Ranking variants of a minibinder against an N-acetyltransferase domain

The starting design is a 67-residue minibinder that lays its first β-strand alongside a strand of its target, an N-acetyltransferase domain-containing protein from Pseudomonadota. Every structure and binding change described here is a computational prediction, not an experimental observation.

Target sequence: MLAGMPSNTLFLQIRRATPADAEAILRVLGETYENTWKPQLAETARERFESAGRSGAYVAERLGDFHLACLADRVIGLVDWRGDFIESLHVSPLWQRSGAGSALLRFAESCIAAAGHACVRLETDTFNHQARTFYGKHGYAEIDFYPDEEWHSGFTTVLLSKTL

Starting design: SDDLLLIQWEDGVWYLIKDDEMYNLSKYDPDTGKPVKWEFVSIKELPDGTIIVNFKDEDDNPVEVEL

The two are predicted to dock like this:
Amino acid sequence: MLAGMPSNTLFLQIRRATPADAEAILRVLGETYENTWKPQLAETARERFESAGRSGAYVAERLGDFHLACLADRVIGLVDWRGDFIESLHVSPLWQRSGAGSALLRFAESCIAAAGHACVRLETDTFNHQARTFYGKHGYAEIDFYPDEEWHSGFTTVLLSKTL
Amino acid sequence: SDDLLLIQWEDGVWYLIKDDEMYNLSKYDPDTGKPVKWEFVSIKELPDGTIIVNFKDEDDNPVEVEL
Repeated sequence: MLAGMPSNTLFLQIRRATPADAEAILRVLGETYENTWKPQLAETARERFESAGRSGAYVAERLGDFHLACLADRVIGLVDWRGDFIESLHVSPLWQRSGAGSALLRFAESCIAAAGHACVRLETDTFNHQARTFYGKHGYAEIDFYPDEEWHSGFTTVLLSKTL
Repeated sequence: SDDLLLIQWEDGVWYLIKDDEMYNLSKYDPDTGKPVKWEFVSIKELPDGTIIVNFKDEDDNPVEVEL
């Protein structure tokens, strides 16, 4: 029997964010914070992170620069970049092994290349082995390491780069 | 048997992700460089692993892409 039914196929659309998407963007950022960073932080760092309103301020500043991965009407992932630097790339935990991250990354890389940049750069934390493996598979090299100065988390940031 | 991820980018380009590989399914108008507009119809996986994606163009002509 042929397996071509829509139920075993995920149809994903990648589109620019609109103001109506602000709540969905905040949800995705919150889910990935809860899943990835929050368990690694000491309680005082956690409280500092949450009280700073980082996600709300970030979304308010960056709303028009987000691109979203949507499954039907549901936002399941997001990407934004500035110049050659990917500022955010996040996928809701339930969808992280679906290929949505690869789709968003490839979209951002295509746009950055079309804008005339020679490479793509980004940061993650050294503890985030899933992300480091993911970017390694996509041809990124880890080129520098430095302490997290923004939040004083005690973690080390890794800078990654890929030549286009 | 595995989930297939069909993707449409905002500019209309169609992609498929299978086995961690991303395949560009679209063709492009050589004069504009833009993807030819297609509407998705159906996708199926044959027993031998072949993927068939069916589209139709703006004139309702069928377009089949095989992977």

Binder residues L4, L6, Q8 and E10 form a ladder of backbone hydrogen bonds with the target's N8, L10, L12 and I14. On one face of the shared sheet, the binder's L6, Q8 and W14 gather around target F11, while L4 and I43 meet target T9. On the other, the binder's L5, I7, W9, I17 and M22 cover the target's mostly helical stretch from G99 to S110. Each variant mutates the working design, meaning the best binder sequence so far.

The first variant, W9I, replaces a tryptophan that lies against the target's I14, R106, F107 and S110. It ranks about the same, so the working design is unchanged. Isoleucine reaches only target I14 and F107, and the binder's E10 loses a hydrogen bond to the backbone of target R16. A smaller hydrophobic side chain seems to be enough here.

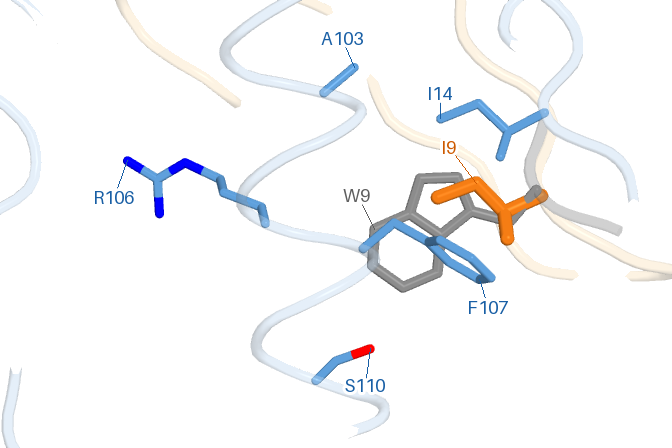
W9I, with the old side chain in gray, the new one in orange, and target residues I14, A103, R106, F107 and S110 in blue. Each close-up shows one of several predicted models, with close polar atoms joined by dashes; the discussion ignores those that don't recur across predictions.

E10F changes the loop glutamate next door, which pairs with target I14, touches target R15 and R16, and hydrogen-bonds to the latter's backbone. The variant is predicted to bind far more weakly and is dropped. It has no reliable pose to inspect, but an aromatic ring may be a poor substitute for an acid beside two arginines.

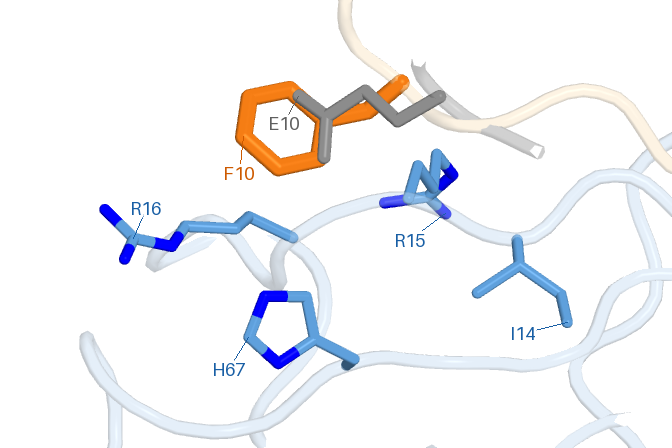
E10F beside target residues I14, R15, R16 and H67.

In the binder's second strand, I17S swaps out an isoleucine that rests on A103 of the target helix. This ranks far worse, and I17 stays. The complex cannot be modelled with confidence; plausibly, a small polar serine leaves the helix without a hydrophobic partner at this spot.

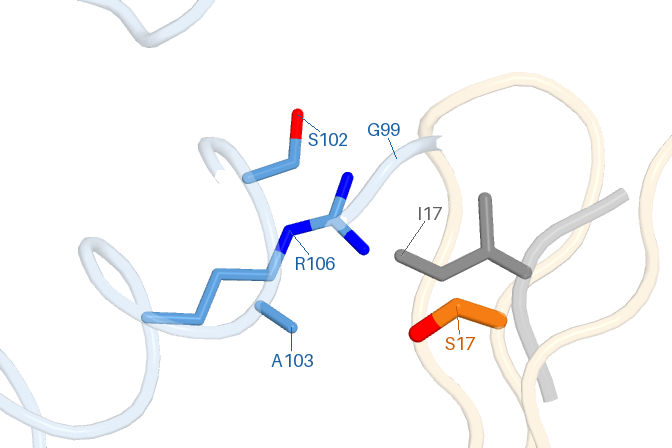
I17S with the target's G99, S102, A103 and R106.

Q8G+E45D alters two strands. The binder's Q8 pairs with target L12 and I14, leans on target F11 and hydrogen-bonds to target Q13, whereas E45 has no consistent contact across the interface. The result is a poorer predicted binder and is set aside. Its placement is uncertain. Glycine is the likelier culprit, since it removes a contacting side chain and tends to destabilize strands, but the two mutations are not separated.

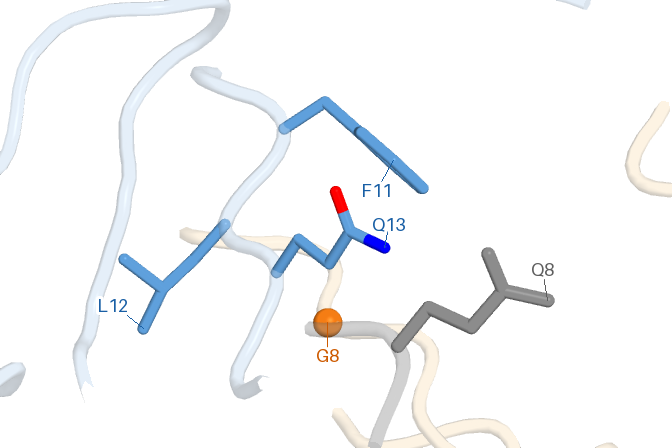
Q8G across from target F11, L12 and Q13.

W14F shrinks a second-strand aromatic that sits against target F11. It is predicted to bind more tightly and becomes the working design. Phenylalanine keeps that contact, and the binder's F40 now reaches target F11 too, although W9 slips away from target I14. The smaller ring may let its neighbors close in around the target's phenylalanine.

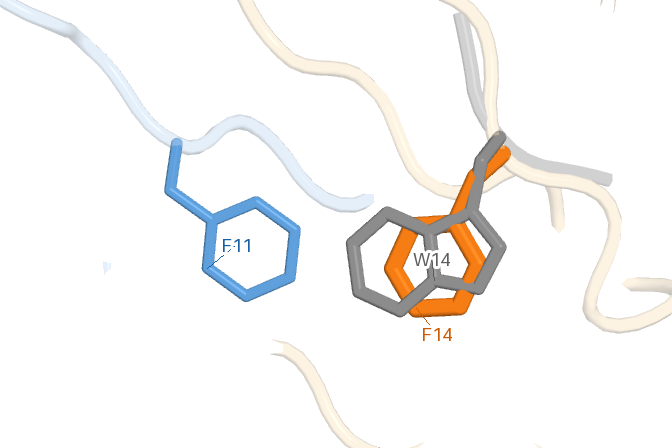
W14F next to the target's F11.

L5E+W9D puts two acids on the helix-facing side, where L5 touches target L10, L12 and G99, and W9 touches target F107 and S110. The pair ranks worse and is not kept. The glutamate meets target G99 and A103 but leaves both leucines, while the aspartate only grazes target I14 and F107. Hydrogen bonds to target N8 and H67 also disappear. Charge probably suits this largely nonpolar surface badly, though each mutation's share is unknown.

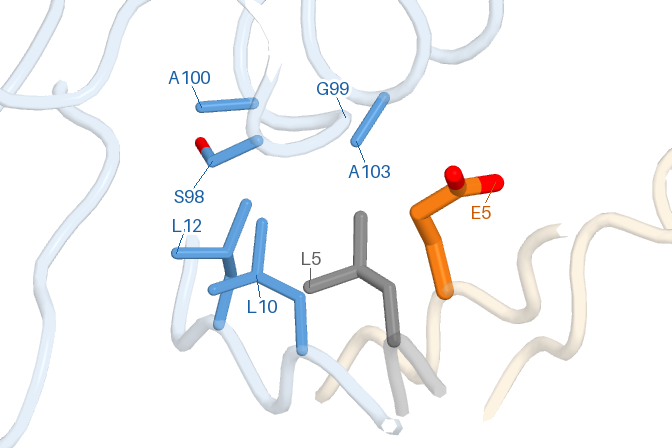
L5E among target residues L10, L12, G99 and A103.

Next comes E10W+F40V. In the working design, E10 pairs with target I14, touches target R15 and hydrogen-bonds to target H67, and F40 lies against target F11. This is a far poorer predicted binder, so neither mutation carries forward. Tryptophan trades the hydrogen bond to target H67 for contact with target F107, and valine still touches target F11. The contacts hardly explain so large a drop, but it echoes E10F and may reflect a poor fit for aromatics in this loop.

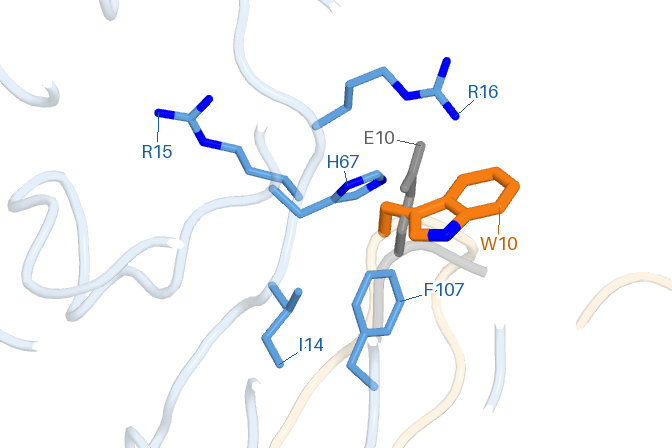
E10W with target I14, R15, R16, H67 and F107.

L4M+L5H changes the beginning of the first strand. There L4 pairs with target N8 and L10 and touches target T9, while L5 nestles against target L10, L12 and G99. The combination is predicted to be very harmful and is discarded. No dependable pose emerges, so it is only a guess that the more polar histidine fits badly among the target's leucines.

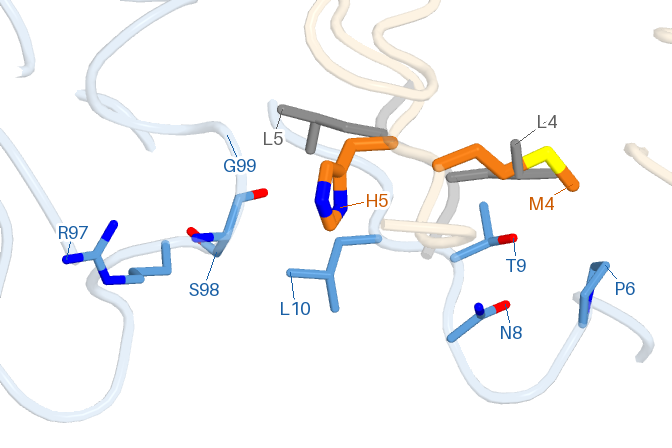
L4M+L5H near target residues N8, T9, L10, S98 and G99.

L4R alone puts a long, charged side chain in place of the leucine beside target T9. Predicted binding is essentially unchanged, and the working design keeps its leucine. Arginine still touches target T9, though the backbone bonds to target N8 and L10 are gone. This end of the ladder appears to tolerate some fraying.

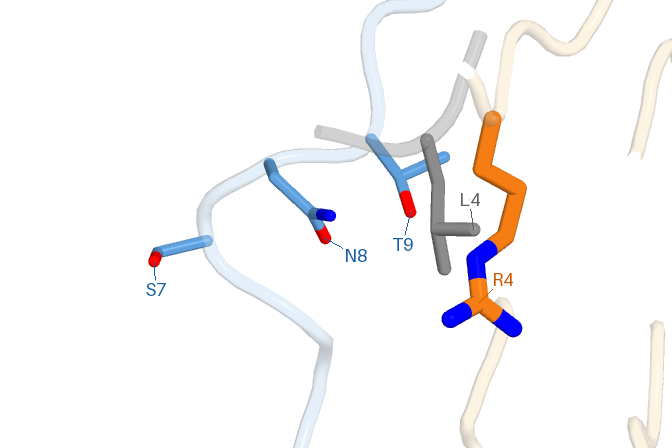
L4R alongside the target's S7, N8 and T9.

L5E+F40W replaces the leucine against target L10, L12 and G99 and enlarges the ring against target F11. It ranks far worse and is left behind, with no trustworthy model of its contacts. Both variants containing L5E lose ground, which casts suspicion on a charge at binder position 5, but tryptophan could also crowd the aromatic cluster.

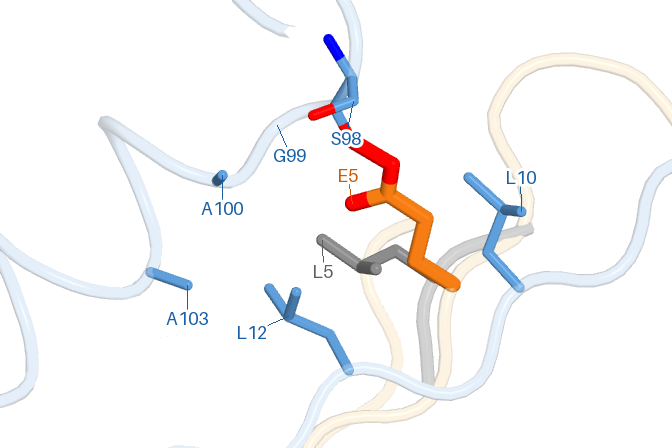
L5E with target L10, L12, S98, G99, A100 and A103.

E10Q removes the charge from the glutamate that contacts target R15 and H67, while preserving its shape. The mutation is predicted to be harmless, but brings no gain and is not adopted. Glutamine stays with target I14 and R15, touches target R16, and hydrogen-bonds to that residue's backbone instead of to target H67. Negative charge therefore seems dispensable, making bulk or lost polarity a better explanation for E10F.

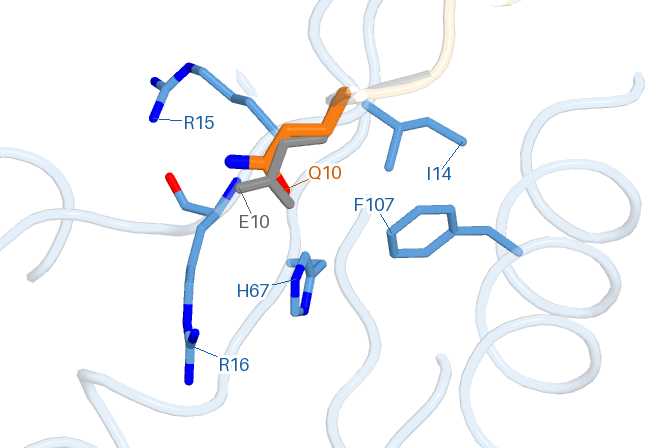
E10Q amid the target's I14, R15, R16, H67 and F107.

Q8L puts a nonpolar residue of similar size where glutamine touches target F11 and hydrogen-bonds to target Q13. It is predicted to bind more weakly, so Q8 remains. Leucine preserves the backbone pairing and the contact with target F11 but cannot bond to target Q13, and the binder's E10 also loses its bond to target H67. The glutamine's polar tip probably contributes something that packing cannot replace.

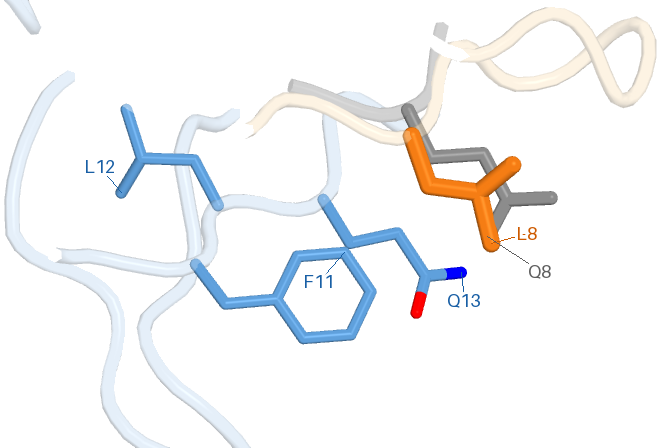
Q8L facing target residues F11, L12 and Q13.

L4M now appears by itself, at the leucine that touches target T9 and pairs with target N8 and L10. It ranks level with the working design, which stays as it is. Methionine reproduces all of those contacts. That points to the histidine, alone or in combination, as the trouble in L4M+L5H.

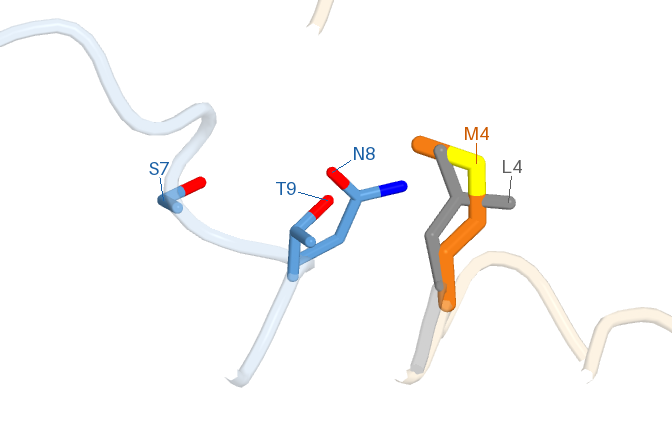
L4M beside target S7, N8 and T9.

E10D+I43A shortens two side chains: the glutamate by target R15 and H67, and a fourth-strand isoleucine on target T9. The variant is a better predicted binder, and both mutations join the working design. Aspartate keeps the backbone bond to target I14 and touches target F107 in place of R15 and H67. Alanine still touches target T9 and adds a hydrogen bond to it through its backbone, and the binder's F40 now reaches that threonine as well. The smaller residue may let the fourth strand settle closer, though neither mutation can be credited alone.

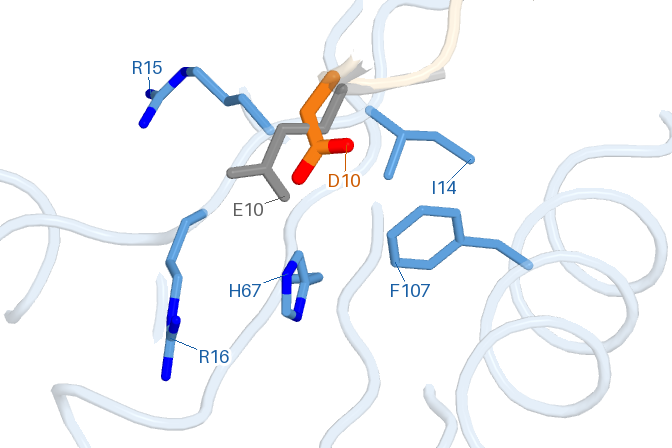
E10D near target I14, R15, R16, H67 and F107.

L4T brings a short, β-branched side chain to the position that pairs with target N8 and L10 and touches target T9. It ranks worse and is not retained. Threonine keeps the side-chain contact but loses the backbone bonds. Since L4R loses those without penalty, a likelier cause is that target T9 also loses its contact with the binder's F40 and its hydrogen bond with A43.

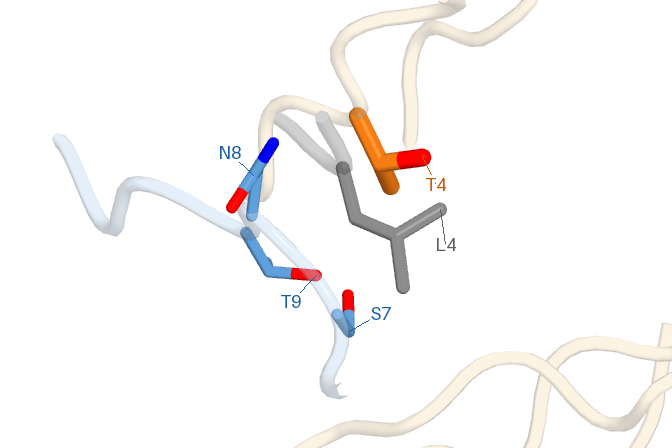
L4T with target residues S7, N8 and T9.

I17L moves the branch point of the side chain resting on target A103. The change is predicted to be helpful and is carried forward. Leucine lies against target G99 and S102 instead, at the start of the helix. Taken with I17S, this suggests that the site favors a hydrophobic residue and that leucine's shape fits it better.

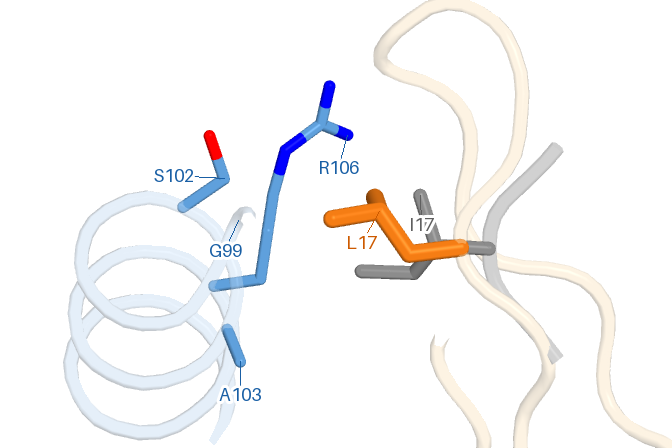
I17L opposite the target's G99, S102, A103 and R106.

L5H on its own replaces a leucine that now contacts target L10 and G99. It is predicted to bind far more weakly, and the leucine stays. Histidine touches target L10 and S98 and even hydrogen-bonds to the serine's backbone, but it leaves target G99, and the binder's A43 stops packing against target T9. An extra hydrogen bond apparently cannot repay the loss of a well-fitted aliphatic side chain.

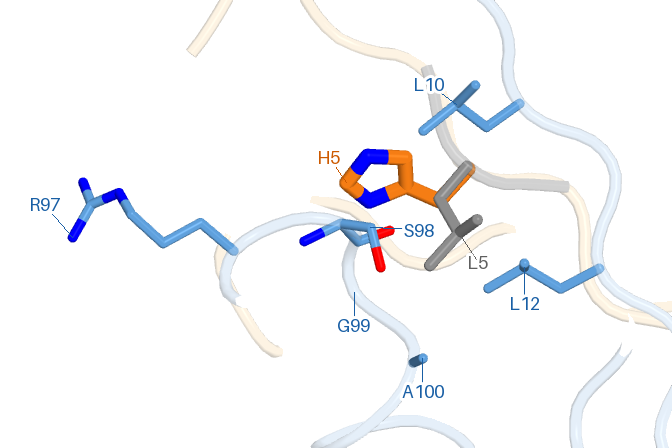
L5H among target residues L10, L12, S98 and G99.

M22D+A43Q changes a third-strand methionine that lies along target R106, together with the alanine that touches and hydrogen-bonds to target T9. The variant ranks far worse and is dropped. Its binding geometry is too uncertain to read. Glutamine might be too large for the close approach to the threonine, or aspartate might lose methionine's packing despite complementing the arginine's charge.

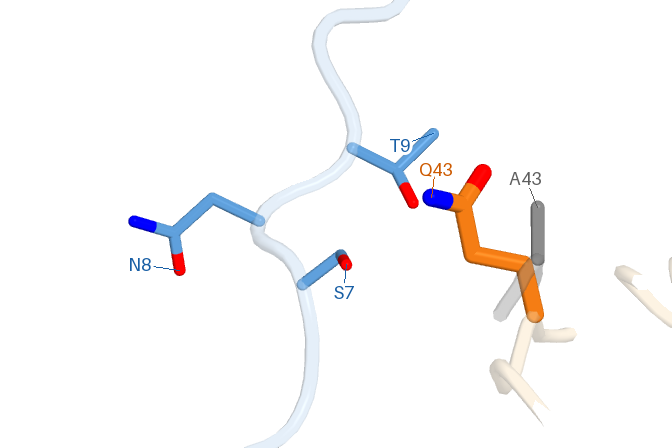
A43Q near target S7, N8 and T9, with the variant laid onto the earlier design's pose.

The best design overall is the start with E10D+W14F+I17L+I43A. It is a far better predicted binder than the starting design, with a confidently modelled interface that also includes a salt bridge from its D20 to target K137.

Final design: SDDLLLIQWDDGVFYLLKDDEMYNLSKYDPDTGKPVKWEFVSAKELPDGTIIVNFKDEDDNPVEVEL

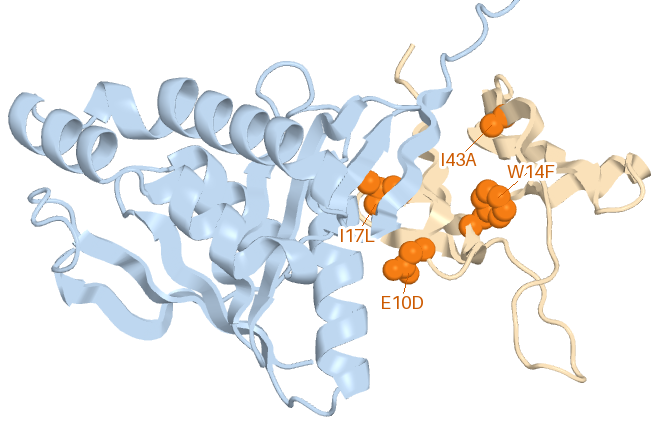
The whole final complex, with the target in pale blue, the binder in pale orange, and side chains that differ from the start as orange spheres.

Against this target, the predictions favor a strand that pairs with the target's backbone from N8 to I14, supported on both faces. Toward the helix, they favor leucine at binder positions 5 and 17, with tryptophan or isoleucine at 9. On the opposite face, they favor glutamine at 8 to bond with target Q13, and phenylalanine at 14, joined by the binder's F40, around target F11. Binder position 10 does best with a modest polar side chain, and aspartate there ranks better when paired with a small alanine at 43. Position 4 accepts leucine, methionine or arginine.

The clearest things to avoid in the binder are histidine at 5, serine at 17 and phenylalanine at 10, followed by leucine at 8 and threonine at 4. Acids at 5, 9 or 22, glycine at 8, tryptophan at 10, valine or tryptophan at 40, and glutamine at 43 also appear in poorer predicted binders, but only in double mutants, so the case against each is less certain.